Side-chain substitutions in an antibody Fv against human CHERP

The target is human calcium homeostasis endoplasmic reticulum protein (CHERP), represented by this segment: ETQLDMNEFDNLLQPIIDTCTKDAISAGKNWMFSNAKSPPHCELMAGHLRNRITADGAHFELRLHLIYLINDVLHHCQRKQARELLAALQKVVVPIYCTSFLAVEEDKQQKIARLLQLWEKNGYFDDSIIQQLQSPALGLG

The starting binder is an antibody Fv: VH: EVQLVQSGAEVKKPGESLRISCKGSGYTFTSYYMHWVRQAPGQGLEWMGGINPSGGYTGYNQKFKGRVTISADKSISTAYLQWSSLKASDTAMYYCARDFWSGYEDYFDYWGQGTLVTVSS VL: AIQLTQSPSSLSASVGDRVTITCSATESVSYMHWYLQKPGQSPQLLIYDASNRATGVPDRFSGSGSGTDFTLKISRVEAEDVGVYYCQQYDDYPLTFGQGTKVEIK

Predicted complex (target, then binder):
């Protein structure tokens, strides 16, 4: 049985979306780690972020700010060796990144591409995922 | 123009209290964490702690926790470092540094000029 | 705490020399920065996130590295580059600096 308070999660996401302060990111990240109780819990949280970011009509600021949250979570997964949460995010990062990258023009694409450079340097994803992120128009490939 | 201006040098005796200050200007003070970094004579840099001036939350290097208090007065854009009882080993240069945060990375982009604190009998 | 060890502790260079400074961490670091403290001055940001030059930093300065091993290079050192260079990690509290590398220009 997998239970998460998605209203509480969304209440923490809203300040990140609106103002994206360091403290707001930290609060969202801490909530995710506190609720990373099993692989299904991790997948529910990762899938929720995917759904919010890839939704039709999502504004660029929403997408970018939630990707910043994902970046902070990836960093701390590596430090804490939180393999289940990392694996859940690895399953959703391609649609998240590619949808966000393809939705905007070059100046905003550069902001998103900067994160890909960091993720590649830090080794968060295997070569197969990195190749897909580097070719957003193929999907998805 | 971003500036961090610190209070002047201090000469104190062990056991005395002291508060030094760092005033930020040229930016929105409450939007950036402020950190304190010490440098003992002839030695390297050591992070002491930081504060979010918006909410007052502090993080301390455990080495200094209980020895110093970091605070801020956002109405005058000023951060403080305070000792209730100085030791000779507190003799050092103290810097404030502004924490730039981009959404994913932090670094100290501006530093105050330093406050020399000398504690001797 | 993540400890950072710089090498060498000091060096003396002639104008035009290539200078290389290393920083080794006790665990993997994602956010490594470099600062320069010129004689009698406050530290100033030189390189952020391993390889990005801060505003106004000449292109003779470059940074590289990932994981536990990071490098700062000055391709052709100038007299104004004298000072102490510090690496600094922002991965975890307490934030820590390397012990410093003193660069003298002869």

Binder residues carry H: or L: for the heavy or light chain, and target residues have no prefix. Numbering is sequential along each chain shown. All structures and outcomes here are computed rather than measured, so read every effect on binding as a prediction.

The site is mostly helical. At the start, the heavy chain meets the charged pair K22 and D23 and the hydrophobic side chains of I25, Y68, L115 and L118. The light chain covers a more polar stretch that includes N71, H75, R79 and K121. Each design is built on the best so far, called the current lead.

1. Model output for L:S30->L/L:Y31->L/L:Y90->W: impaired binding. In CDR-L1, L:L30 trades a hydrogen bond to H75 for packing against H75, N122 and Y124. L:L31 only grazes H75, whereas tyrosine bonds to N71 and rests on H75 and L118. In CDR-L3, L:W90 loses the hydrogen bond to K22. The added packing apparently cannot repay these losses, and the starting design remains the lead.

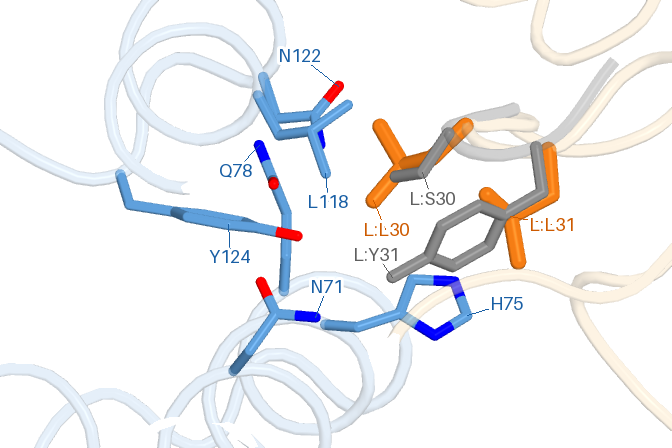
L:S30->L/L:Y31->L, with old side chains gray, new ones orange, and target residues N71, H75, Q78, L118, N122 and Y124 blue. Here and below, any dashes link polar atoms that lie close in one sampled model; some don't hold up in repeat predictions, and the text doesn't count them.

2. H:Y33->W/H:Y57->S/L:S30->N, compared with the current lead, is predicted to enhance affinity. L:N30 keeps serine's hydrogen bond to H75, adds bonds to Q78 and Y124 and a backbone bond with K121, and packs against H75 and N122. In CDR-H1, H:W33 retains the bond to D23 but loses packing on K22 and D23, while CDR-H2 position 57 stays peripheral. Asparagine's amide, both donor and acceptor, plausibly suits this polar patch, though its effect is not isolated. All three substitutions carry forward.

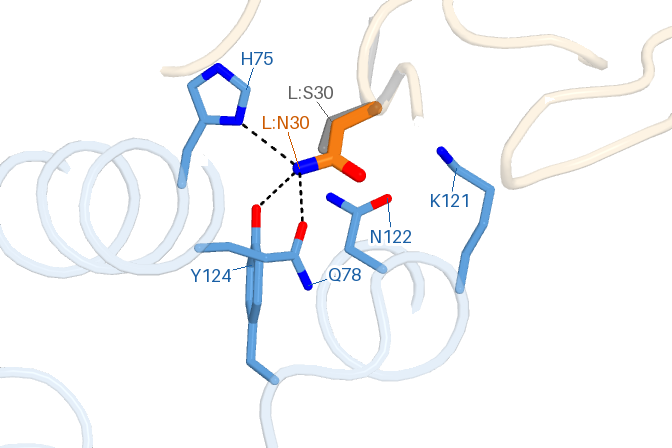
L:S30->N among H75, Q78, K121, N122 and Y124.

3. Through H:G103->I/L:Y31->H/L:Y90->E the binder is modified, and its predicted affinity falls sharply. No reliable pose emerges, so only the old contacts offer clues. The tyrosines serving N71, H75, L118 and K22 are gone, and a branched side chain replaces a CDR-H3 glycine near Y68, possibly restricting the loop. The lead is unchanged.

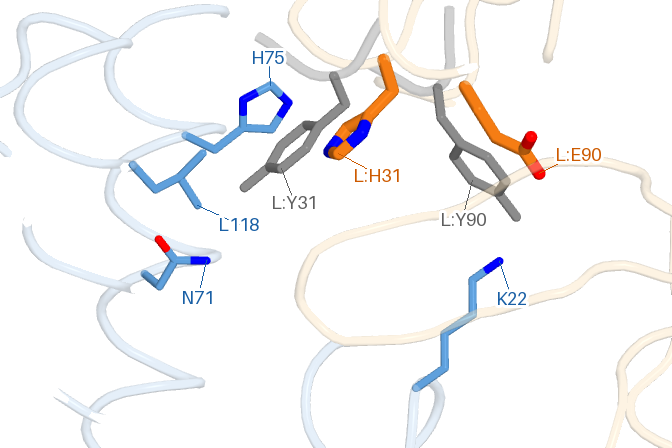
L:Y31->H/L:Y90->E with K22, N71, H75 and L118.

4. Model output for H:N52->D/H:W101->Y/H:G103->Y: greatly impaired binding. The new placement is uncertain. In the lead, H:N52 of CDR-H2 hydrogen-bonds to D23, which an aspartate might repel. In CDR-H3, H:W101 covers K22 and I25 with a larger ring system than tyrosine offers, and H:G103 again gives way to bulk. None of these substitutions is kept.

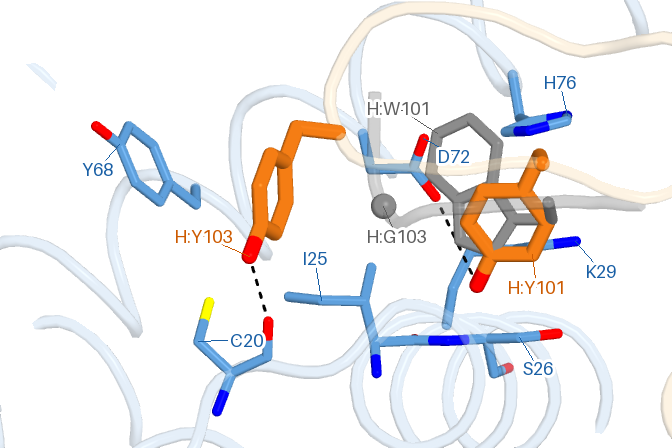
H:W101->Y/H:G103->Y, with the old binder overlaid on the new pose, beside C20, I25, S26, K29 and Y68.

5. H:W33->Y/H:S102->T/H:D106->E/L:Y90->W is predicted to enhance affinity slightly over the current lead. The restored H:Y33 regains packing on K22 and still bonds to D23. In CDR-H3, H:E106 preserves aspartate's packing and salt bridge with K22, and H:T102, like serine, only skims Y68. L:W90 gives up the hydrogen bond to K22, which therefore seems dispensable. This becomes the lead.

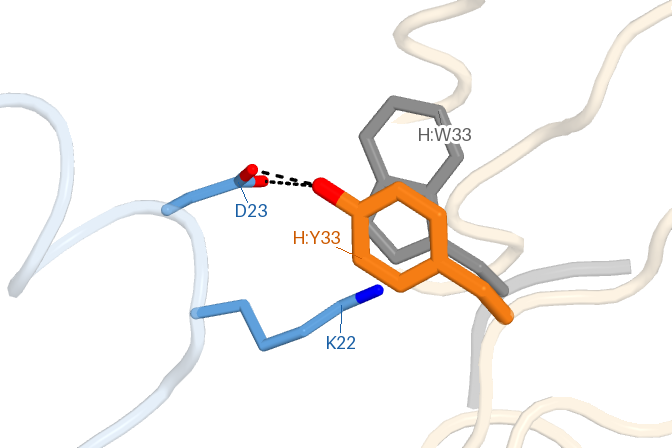
H:W33->Y beside K22 and D23.

6. With H:E106->Q/L:Y31->T/L:D91->H, expected affinity falls steeply. The complex cannot be modeled with confidence. The substitutions remove two salt-bridging acids, one facing K22 and one in CDR-L3 facing R79, along with the ring that lies on H75 and L118. Losing negative charge at this basic site is a likely cost, and the lead stands.

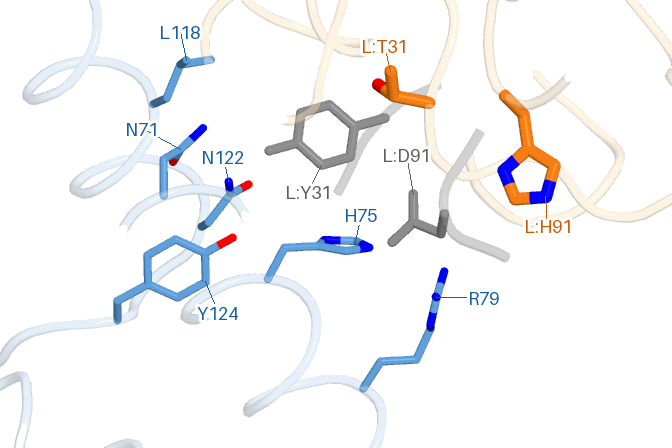
L:Y31->T/L:D91->H with N71, H75, R79 and L118.

7. Model output for H:Y33->W/L:E27->T/L:N30->T/L:D91->Q: severely impaired binding. There is no dependable pose to inspect. In the lead, L:E27 of CDR-L1 and L:D91 both form salt bridges with R79, and L:N30 bonds to H75, Q78 and Y124. Because H:W33 is tolerated in design 2, the light-chain changes are the likelier cause. The design is dropped.

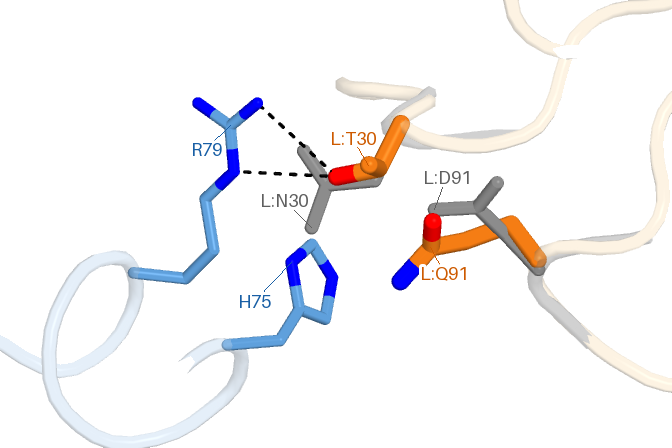
L:N30->T/L:D91->Q near H75 and R79, with the old binder overlaid on the new pose.

8. H:W101->S/H:T102->S/H:Y104->S, compared with the current lead, is predicted to reduce affinity greatly. In the lead's CDR-H3, H:W101 lies across C20, T21, K22 and I25, while H:Y104 packs against Y68, L115 and L118 and bonds to R114. Serines are probably too small to cover either surface, although the model settles on no convincing pose. The lead is retained.

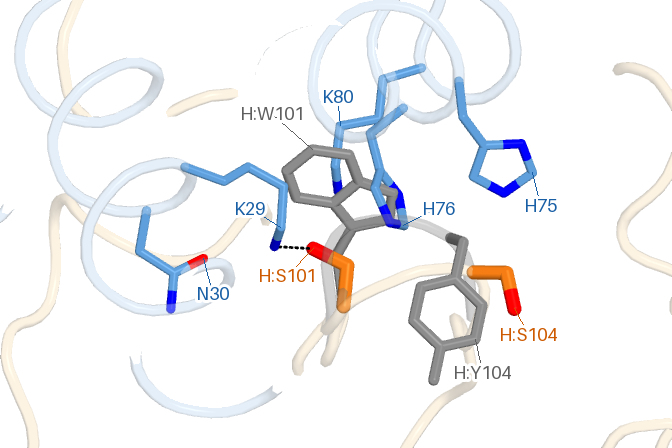
H:W101->S/H:Y104->S, with the old binder overlaid on the new pose, beside target residues K29, N30, H75, H76 and K80.

9. Through H:M34->I/H:T102->S/L:M32->L/L:H33->Y, predicted affinity rises slightly. H:S102 remains at the edge of Y68, and the other three positions, in CDR-H1 and CDR-L1, have no lasting target contact before or after. Nearby, L:S28 gains a backbone hydrogen bond with R79 and L:Y31 bonds to N122, while L:N30 loses its contacts with H75 and Y124. The contacts do not clearly explain the gain. All four substitutions carry forward.

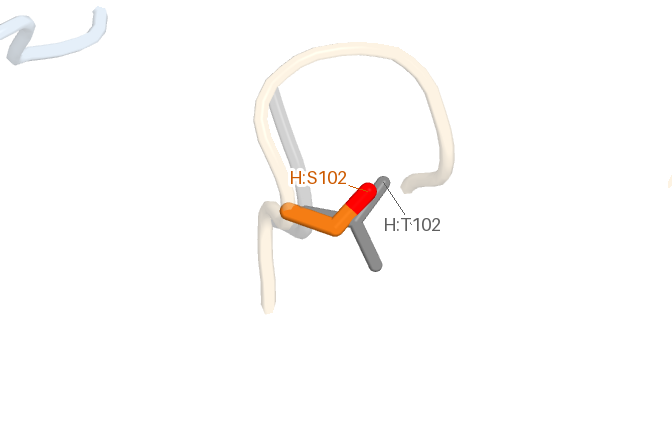
H:T102->S, with no target residue close enough to draw.

10. Model output for H:G50->A/H:S102->E/L:S28->Q: slightly improved binding. Where serine hardly reaches Y68, H:E102 packs against it, hydrogen-bonds to it and forms a salt bridge with K111. In CDR-L1, L:Q28 exchanges the backbone bond with R79 for bonds to Q78 and the backbone of N122. CDR-H2 position 50 stays off the target. Elsewhere, L:N30 regains H75 and L:D91 loses its salt bridge. The longer polar side chains seem to reach partners that serine cannot, and this becomes the lead.

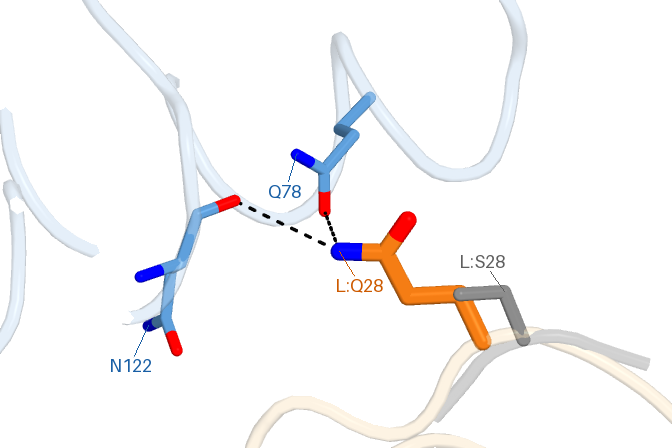
L:S28->Q beside Q78 and N122.

11. H:S57->T is predicted to leave affinity about where the current lead has it. Neither side chain makes a steady target contact from this CDR-H2 position, so the extra methyl group presumably has little to act on. Serine stays.

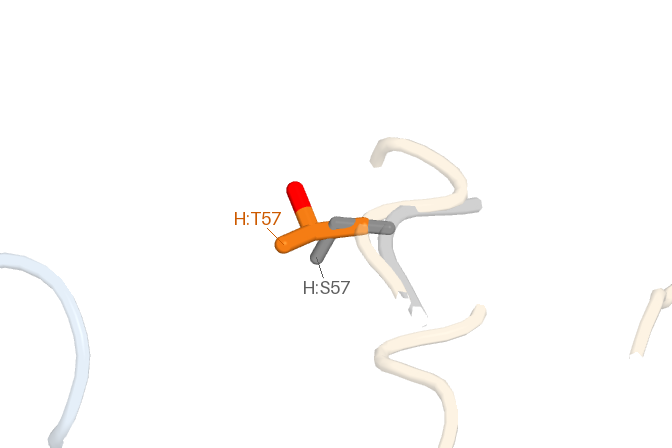
H:S57->T, with no target residue within drawing distance.

12. With H:A50->I/H:E102->S/L:Q28->S, computed affinity falls. H:S102 gives up the K111 salt bridge and nearly all contact with Y68, while L:S28 swaps Q78 and N122 for its earlier backbone bond with R79. This supports the reading of design 10, although H:I50, still away from the target, may add a cost through its bulk. The lead is unchanged.

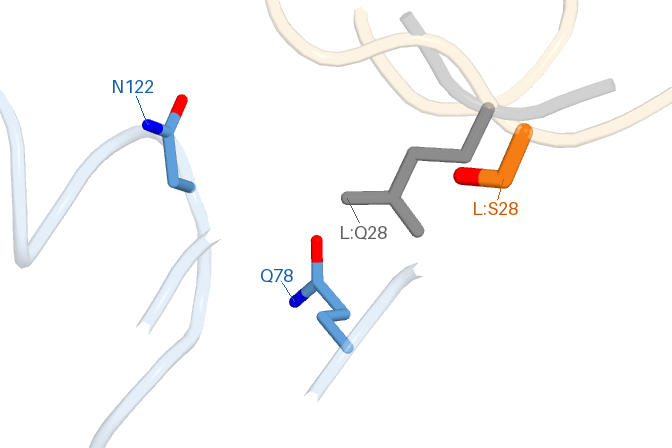
L:Q28->S beside Q78 and N122.

13. Model output for H:A50->G/H:S57->T/L:Q88->L: essentially unaltered binding. Heavy position 50 and CDR-L3 position 88 lack steady target contacts in either form, and H:T57 merely brushes D23. Some packing shifts elsewhere, with little apparent net effect. The result suggests that H:A50 contributes little to design 10. The lead stays.

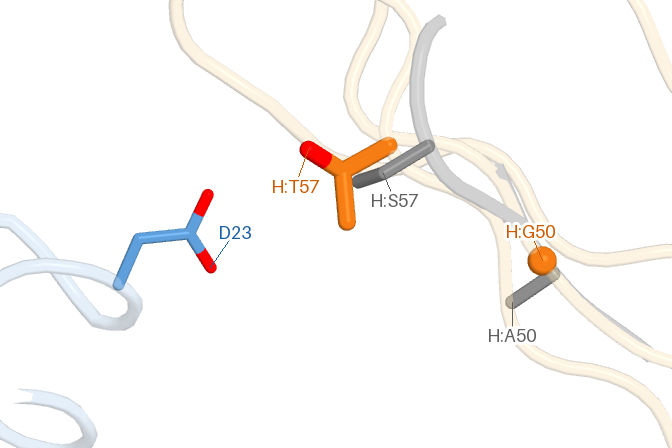
H:S57->T/H:A50->G with D23.

14. H:A50->G/H:G59->R/L:Y31->W, compared with the current lead, is predicted to reduce affinity. L:W31 keeps the packing on H75 but loses L118 and the hydrogen bond to N71. Neither CDR-H2 position engages the target, yet H:E102 also loses Y68 and K111. The larger ring, which lacks tyrosine's hydroxyl, may fit poorly and shift the interface. The design is set aside.

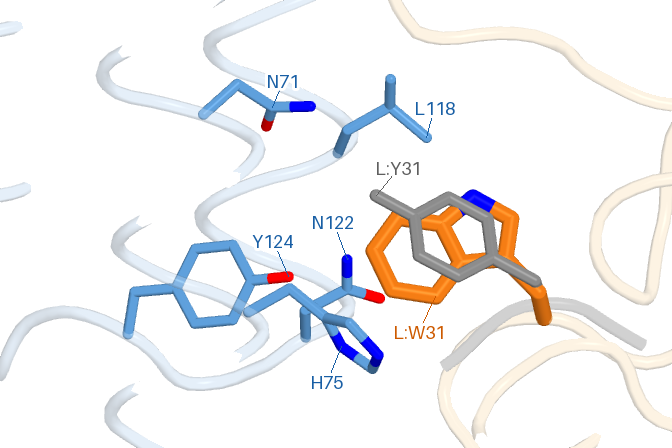
L:Y31->W among N71, H75, L118, N122 and Y124.

15. Through H:W101->D/H:Y104->I, predicted affinity falls sharply. No trustworthy pose results. A small acid replaces the tryptophan spanning C20, T21, K22 and I25. Isoleucine replaces a tyrosine that packs against Y68, K111, R114, L115 and L118 and bonds to the K111 backbone. As in design 8, the aromatic pair appears important, though neither ring is tested alone. The lead is retained.

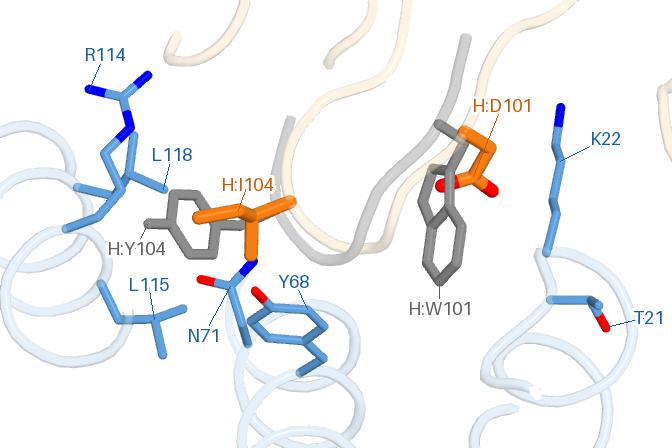
H:Y104->I/H:W101->D with T21, K22, Y68, R114, L115 and L118.

The best overall is design 10, which includes the changes carried from designs 2, 5 and 9. Its interface is modeled with confidence, and it is predicted to bind far better than the start.

Its sequence is: VH: EVQLVQSGAEVKKPGESLRISCKGSGYTFTSYYIHWVRQAPGQGLEWMGAINPSGGSTGYNQKFKGRVTISADKSISTAYLQWSSLKASDTAMYYCARDFWEGYEEYFDYWGQGTLVTVSS VL: AIQLTQSPSSLSASVGDRVTITCSATEQVNYLYWYLQKPGQSPQLLIYDASNRATGVPDRFSGSGSGTDFTLKISRVEAEDVGVYYCQQWDDYPLTFGQGTKVEIK

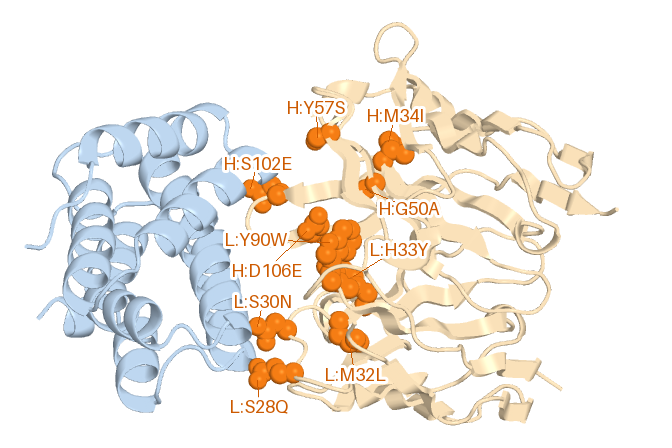
The final complex, with the target pale blue, the binder pale orange and side chains that differ from the start as orange spheres.

On the heavy chain, the predictions favor large aromatics at H:W101 and H:Y104, covering the surfaces around I25 and L115. They also favor acids facing the target's lysines, with H:D99 and H:E106 at K22 and H:E102 reaching K111 and Y68. The acidic D23 takes neutral hydrogen-bond donors, H:Y33 and H:N52.

On the light chain, they favor the acids L:E27, L:D91 and L:D92 around R79, and the amides L:Q28 and L:N30 in the polar patch of H75, Q78, N122 and Y124. L:Y31 combines packing on H75 and L118 with a bond to N71, and every design replacing it fares worse.

The predictions argue against shrinking the CDR-H3 aromatics, neutralizing the interface acids or adding bulk at H:G103, although each warning rests on combined substitutions. Small side chains at heavy positions 50 and 57 appear largely interchangeable.